# A minibinder against a nematode SUMO

An aspartate, set in a loop between a phenylalanine and a glycine, marks this site on the small ubiquitin-related modifier (SUMO) of Panagrolaimidae. All structures and binding effects here come from computation, not experiment.

Target sequence: MSDNEQQQNNAEGGGGGNQAQDYIKLKVVGQDSNEVHFRVKYGTSMAKLKKSYAERTGVNINSLRFLFDGRRIGDEDTPKTLEMEEDDVIEVYQEQLGGN

Starting 93-residue binder: SKEEEVEKAIEILDETFDKLEEKLKNGKSPSEVEKEFEESIKNLSPEQKEIMQELFKWILSSFNFYQKIPKKEALKVFNKLRKRFIKRLRRLQ

In silico complex, binder last:
């Protein structure tokens, strides 16, 4: 059981920032317990994290829903507004369309 | 008073997490806890009851996710969930 630290990514491009480098690691976990790790700033749009995850995994972003503490993550959410901390878990599900 | 009602709501939420944790450990459905939760909040003001119902909906969503991952990891994350939801309850007043 030594294979669960798959990748680390900076989900946002730095635009020549002069800000303090406060990154946190977030774990994006599927139902099979597979993890993809991201390092993001507290102000990073969650839309960027979702896009990076979809690109990394080769899955259509519209086929996925991302939850934190059971609440759906919107594109305008940030780690700051969601009050995320180091090593927090983002839950990933297949998006259910048409059925409830 | 509102402060007294919030403290009662926190006690209810914390007890609810205890019950859900036991269901998680034993691989059981949360349906009994759902019924007990509804009973426990019935004497709260309509405003506080609505807040508690909304929080509980999110808690159940997470519970259902964490039933499907290894129990050791699920219990760790569920404990962080408890702490965050109690904090949120204080802010939602």
């Amino acid at each position: 059981m030594s294979d669960n630290e798959q990748q680390q990514n900076n989900a946002e491009g730095g635009g020549g920032g002069n800000q303090a480098q406060d990154y946190i690691k977030l774990k994006v976990v599927g139902q099979d317990s597979n993890e993809v790790h991201f390092r993001v700033k507290y102000g990073t749009s969650m839309a960027k994290l979702k896009k990076s995850y979809a690109e990394r995994t080769g899955v259509n972003i519209n086929s996925l829903r991302f939850l934190f503490d059971g609440r759906r993550i919107g594109d305008e959410d940030t780690p700051k507004t969601l009050e995320m901390e180091e090593d927090d878990v983002i839950e990933v599900y297949q998006e259910q369309l048409g059925g409830n | 008073s509102k402060e007294e009602e919030v403290e009662k709501a926190i006690e209810i939420l914390d007890e609810t997490f205890d019950k859900l944790e036991e269901k998680l450990k034993n691989g059981k459905s949360p349906s009994e806890v759902e019924k007990e939760f509804e009973e426990s909040i019935k004497n709260l003001s309509p405003e506080q009851k609505e807040i508690m119902q909304e929080l509980f909906k999110w808690i159940l969503s997470s519970f259902n996710f964490y039933q499907k991952i290894p129990k050791k990891e699920a219990l760790k994350v569920f404990n962080k969930l408890r702490k965050r939801f109690i904090k949120r309850l204080r802010r939602l007043q």

That aspartate, target Asp69, faces binder helices 3 and 4. Mutations are always in the binder, and each design is compared with the template, the best design so far.

## Around the aspartate loop

Ser62Ala + Leu81Ala likely makes a much tighter binder than the start. Ser62 hydrogen bonds to the backbone of target Asp69 and Gly70, whereas Ala62 simply rests against Asp69, and Ala81 only grazes it. Smaller side chains may let the helices settle better: binder Phe65 gains target Val89, and binder Glu73 pairs with target Lys27. This becomes the template.

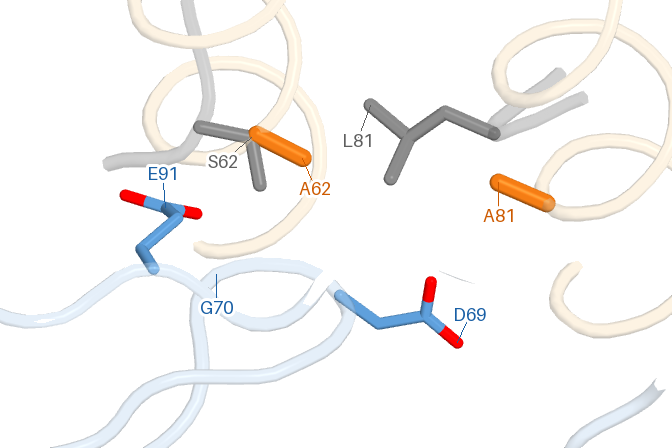
Ser62Ala + Leu81Ala near target Asp69, Gly70 and Glu91, with old side chains gray, new ones orange and target residues blue. These views use one predicted model apiece and draw its polar contacts as dashes; a bond that most other predictions lack is treated as absent in the text.

Trp58Tyr + Phe85Thr + Arg91Asn is probably a wash. Tyr58 keeps the packing on target Arg71 and adds Gly70. Thr85 leaves target Asp69 and Asn91 drops the salt bridge to target Glu83, so those contacts seem dispensable here. The template stays.

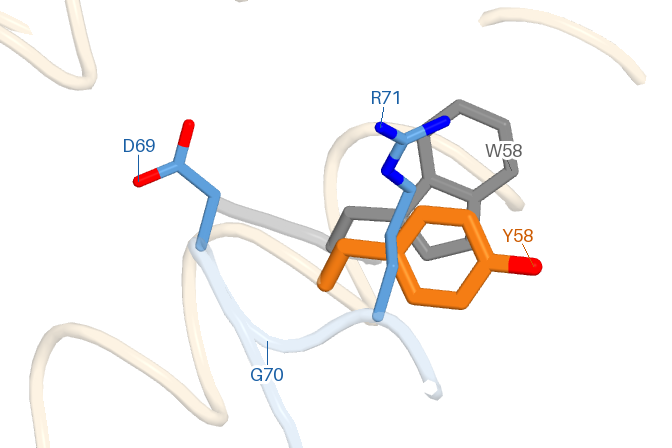
Trp58Tyr beside target Asp69, Gly70 and Arg71.

Following Ala62Ser + Phe65Tyr + Lys80Met + Phe85Gln, predicted binding is much weaker, with no reliable docking. Tyr65 adds a hydroxyl where Phe65 meets target Val29 and Val89, and Met80 cannot keep the salt bridge to target Asp88. Either could be costly.

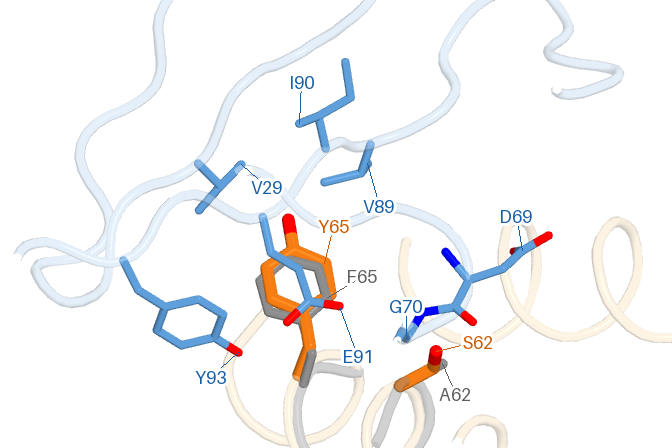
Phe65Tyr and Ala62Ser, overlaid on the template's pose near target Val29, Asp69 and Val89.

Ser61Leu + Lys87Tyr + Arg88Asn is predicted to leave a far poorer binder, whose placement is uncertain. In the template, Ser61 lies against target Gly70 and Arg88 pairs with target Asp69. Removing positive charge opposite an acidic surface is a plausible cause.

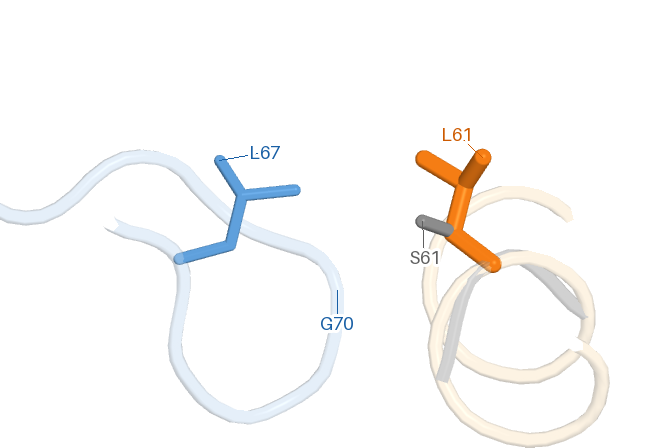
Ser61Leu, overlaid on the template's pose beside target Leu67 and Gly70.

## The strand face and its acidic border

Ile69Phe + Val77Arg greatly weakens computed binding. Neither residue at binder position 69 holds a contact, and Arg77 only brushes target Val89, much as valine does. Binder Glu73 loses target Lys27 and binder Lys80 loses its hydrogen bond to the target Glu86 backbone, with little apparent compensation.

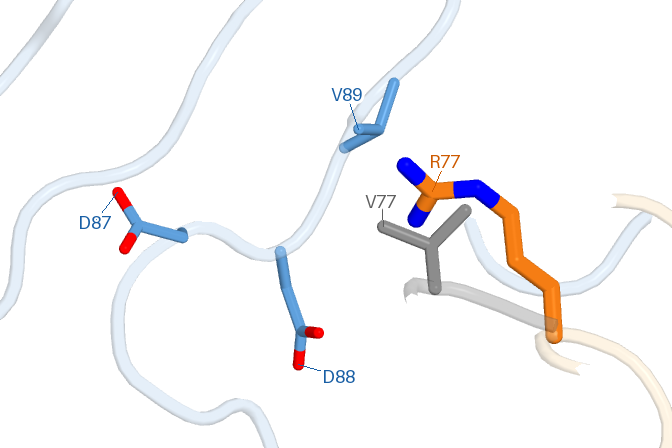
Val77Arg near target Asp87, Asp88 and Val89.

Phe85Val + Arg91Asp likely makes a much looser binder. Val85 gives up target Asp69, and Asp91 replaces a salt bridge to target Glu83 with a like charge. Since threonine and asparagine are tolerated at these positions, repulsion is the likelier explanation.

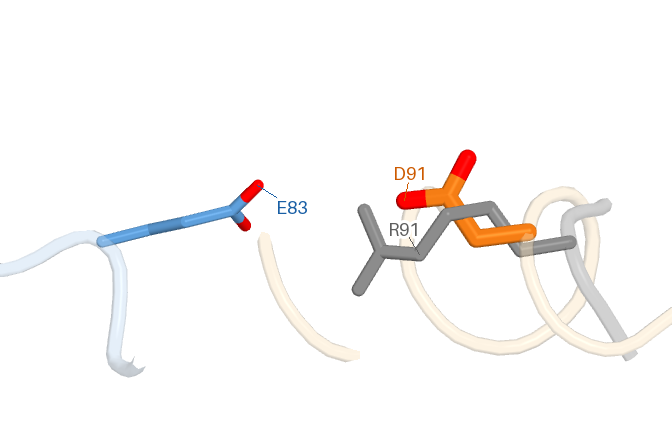
Arg91Asp beside target Glu83.

Gln53Glu + Ile69Phe + Lys87Arg is a probable impairment. Phe69 reaches target Val29 and Arg87 pairs with target Glu83, while position 53 stays out of contact. Binder Trp58, Ser61 and Ala62 lose their earlier packing on the aspartate loop but some new contacts form, so the cause is unclear.

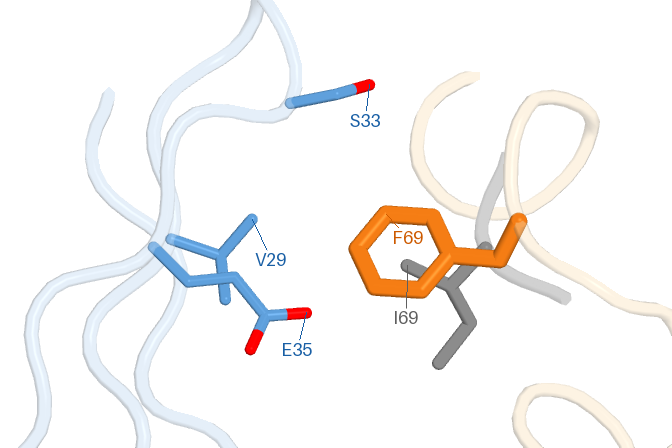
Ile69Phe near target Val29, Ser33 and Glu35.

Following Ser61Arg + Lys68Arg + Ile69Phe, predicted binding is stronger. Where Ser61 touches only target Gly70, Arg61 also lies along target Leu67 and Tyr93 and pairs with Glu91, using both its long stem and its charge. Binder positions 68 and 69 now engage too: Arg68 hydrogen bonds to target Ser33 and the Gly30 backbone, and Phe69 covers target Val29 and Val89. Credit cannot be divided, and all three enter the template.

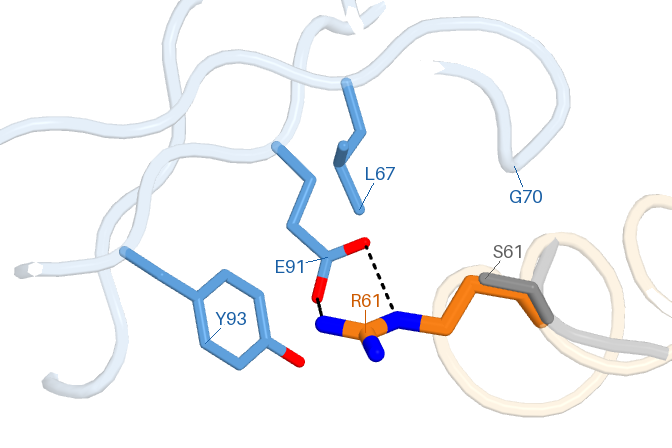
Ser61Arg among target Leu67, Gly70, Glu91 and Tyr93.

## Helix 4 and the acidic loops

Arg61Lys + Glu73Asp + Lys80Tyr + Arg84Tyr is predicted to give a far poorer binder, with no dependable pose. Lys80 pairs with target Asp88, and Arg84 with both Asp69 and Asp88. Tyrosines cannot supply that charge, and the shorter residues at 61 and 73 may also miss their partners.

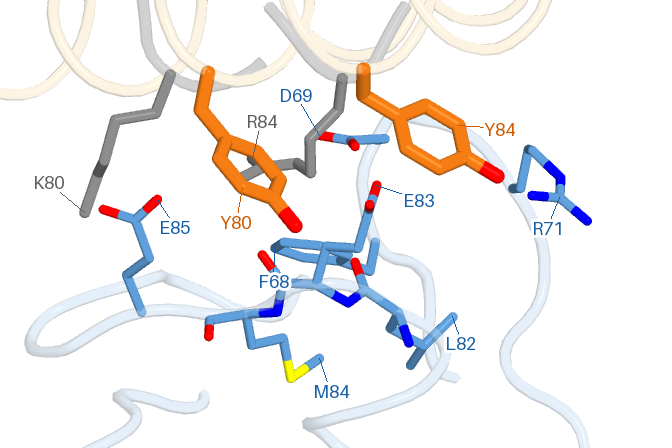
Lys80Tyr and Arg84Tyr, overlaid on the template's pose near target Phe68, Asp69, Glu83 and Glu85.

Asn26Gln + Phe85His weakens modelled binding. His85 keeps the packing on target Asp69 and adds a hydrogen bond to its backbone, while position 26 makes no contact. The cost may lie elsewhere, as binder Arg61 loses its salt bridge to target Glu91 and binder Phe65 slips off target Val89 and Ile90.

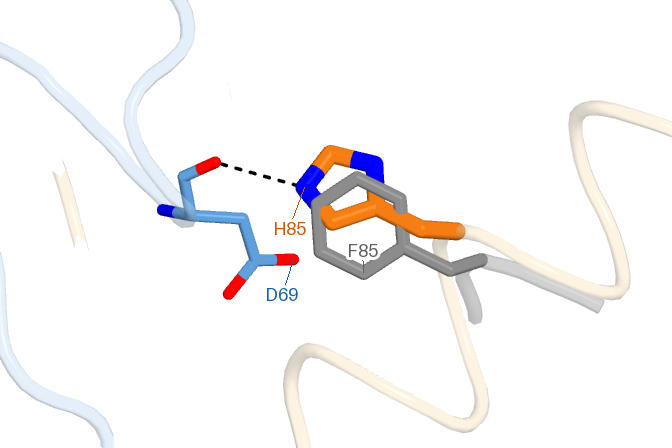
Phe85His beside target Asp69.

Val77Tyr + Arg84Val + Lys87Arg likely makes a much looser binder, and the pose shifts. Tyr77 gains target Val29, Glu35 and Val89, and Arg87 pairs with target Glu85 and Asp88 instead of Glu83. Val84 still packs against the aspartate loop but lacks arginine's salt bridges, which the new contacts apparently cannot replace.

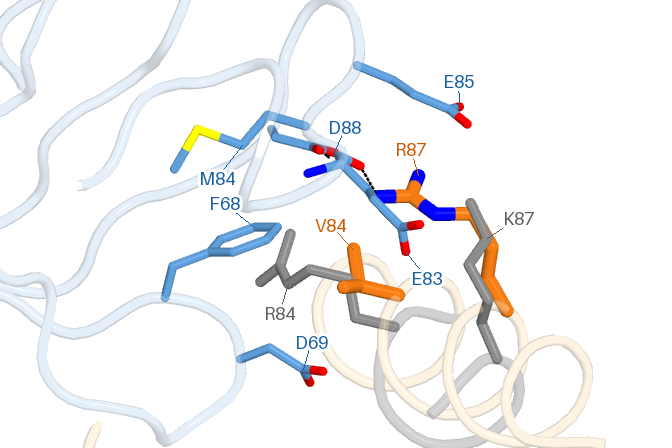
Arg84Val and Lys87Arg near target Asp69, Glu85 and Asp88, with the old binder overlaid on the new pose.

Arg68His + Glu73Val + Lys80Leu is a probable severe impairment, and no convincing complex emerges. Histidine may be too short for the bonds Arg68 makes to target Gly30 and Ser33. The two hydrophobic replacements cannot pair with target Lys27 and Asp88.

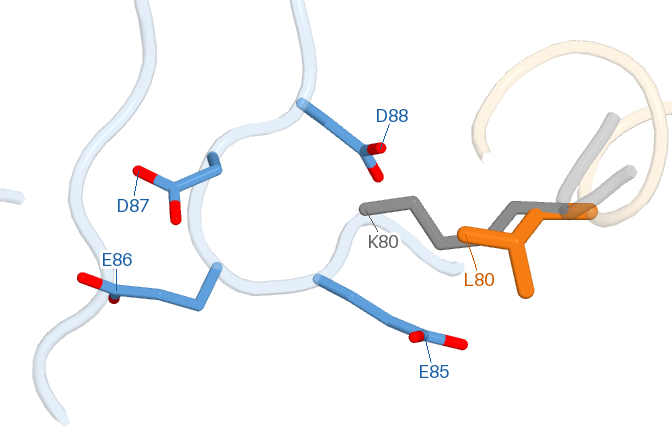
Lys80Leu, overlaid on the template's pose near target Glu85, Glu86, Asp87 and Asp88.

Following Ala62His + Arg84Leu + Arg88Glu, predicted binding is far weaker and the docking unreliable. His62 may crowd target Asp69, and Leu84 removes the charge that pairs with it. Glu88 could relieve arginine's repulsion from target Arg71, but it also brings another acid toward the aspartate.

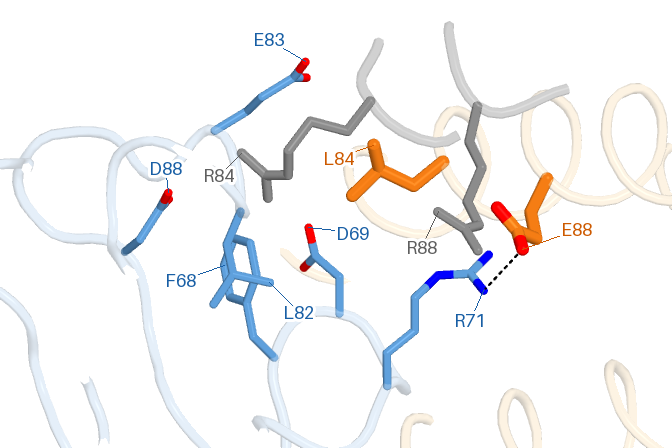
Arg84Leu and Arg88Glu near target Asp69, Arg71 and Asp88.

## Around the target's valines and aspartates

Phe65Val + Glu73Gln + Ala81Leu is predicted to leave a much poorer binder, without a settled position. Valine probably cannot span target Val29, Val89, Ile90 and Glu91 as Phe65 does. Gln73 lacks the charge for target Lys27, and Leu81 restores bulk beside target Asp69.

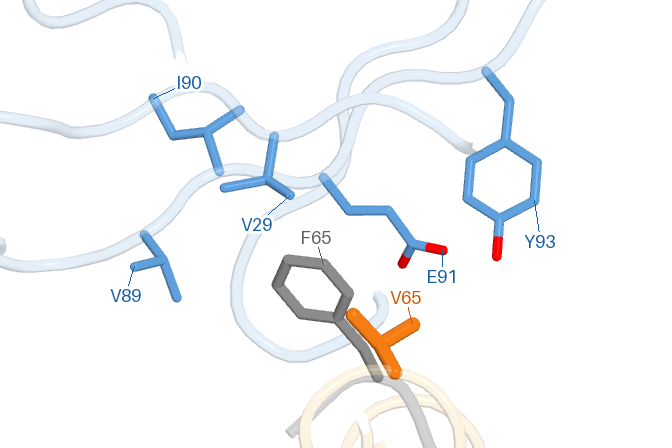
Phe65Val, overlaid on the template's pose near target Val29, Val89, Ile90 and Glu91.

Leu55Tyr + Val77Arg + Phe85His + Lys87Arg strengthens computed binding. Val77 only grazes target Asp87, whereas Arg77 hydrogen bonds to its backbone and packs against target Val89, despite the nearby positive Lys27. His85 adds its backbone bond to target Asp69, Arg87 keeps the pairing with target Glu83, and position 55 remains out of contact. The last three mutations also appear in designs that fare worse, so context seems to matter. All four enter the template.

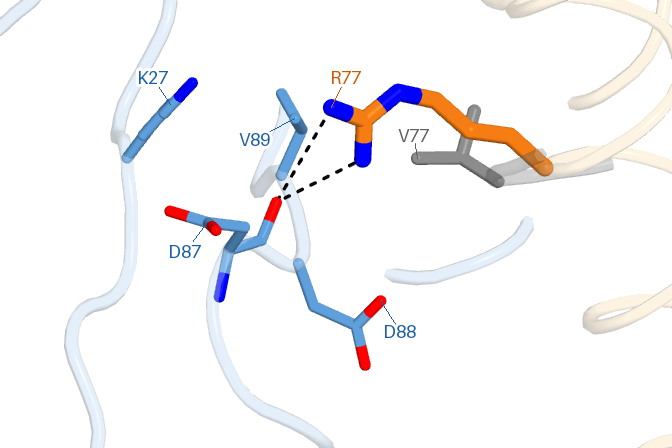
Val77Arg among target Lys27, Asp87, Asp88 and Val89.

Phe65Ser + Arg84Lys + Arg87His likely makes a far looser binder, with no trustworthy pose. Ser65 removes the ring covering target Val29 and Val89, and mostly neutral His87 is a poor partner for target Glu83. Lys84 keeps its charge but may not bridge target Asp69 and Asp88 as arginine's broader tip does.

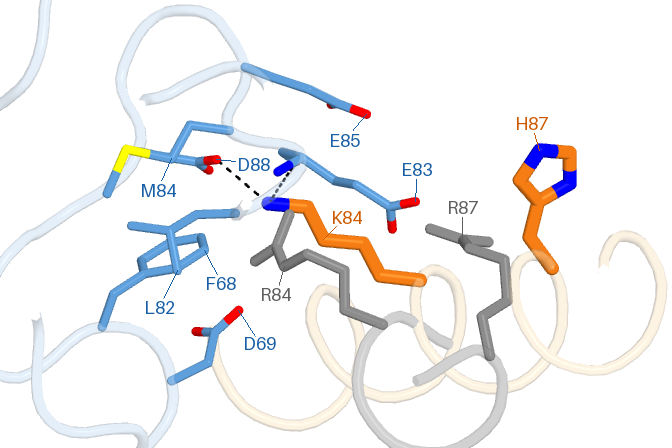
Arg84Lys and Arg87His near target Asp69, Glu83 and Asp88.

Arg61Lys + Ala81Val + Arg84Gln is a probable large impairment, with a shifted pose. Lys61 stays by target Gly70 but loses the Glu91 salt bridge, and Val81 moves from target Asp69 to Val89. Gln84 hydrogen bonds to target Asp69, which seems a weak substitute for arginine's charge pairs.

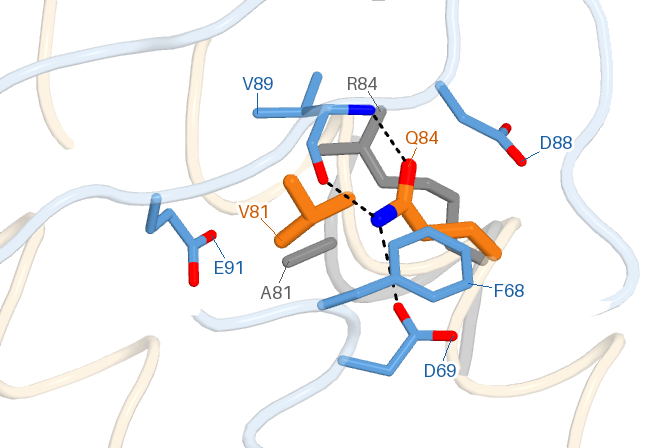
Arg84Gln and Ala81Val near target Asp69, Asp88 and Val89, with the old binder overlaid on the new pose.

## The whole interface

The best design combines Ser62Ala + Leu81Ala, Ser61Arg + Lys68Arg + Ile69Phe, and Leu55Tyr + Val77Arg + Phe85His + Lys87Arg. It is predicted to bind far better than the start, with a confidently modelled interface.

Final sequence: SKEEEVEKAIEILDETFDKLEEKLKNGKSPSEVEKEFEESIKNLSPEQKEIMQEYFKWILRAFNFYQRFPKKEALKRFNKARKRHIRRLRRLQ

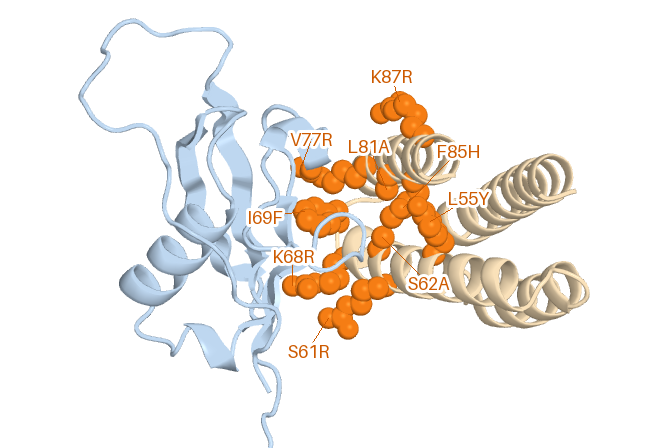
The final complex, with the target pale blue, the binder pale orange and side chains that differ from the start as orange spheres.

The predictions favor positive charge facing the target's acids: binder Arg84 between target Asp69 and Asp88, binder Lys80 by target Glu85 and Asp88, and binder Arg61 reaching target Glu91. They also favor binder Phe65 over target Val29 and Val89, and alanines at binder positions 62 and 81 beside target Asp69. Binder Arg68, Phe69, Arg77, His85 and Arg87 extend the interface, though only as parts of favorable combinations.

Every design that replaces binder Phe65, Glu73, Lys80 or Arg84 fares much worse, although other mutations always come along and Glu73 has no steady contact in the final complex. The predictions argue for keeping these residues, and against adding bulk at binder positions 62 and 81 or placing an acid opposite target Glu83.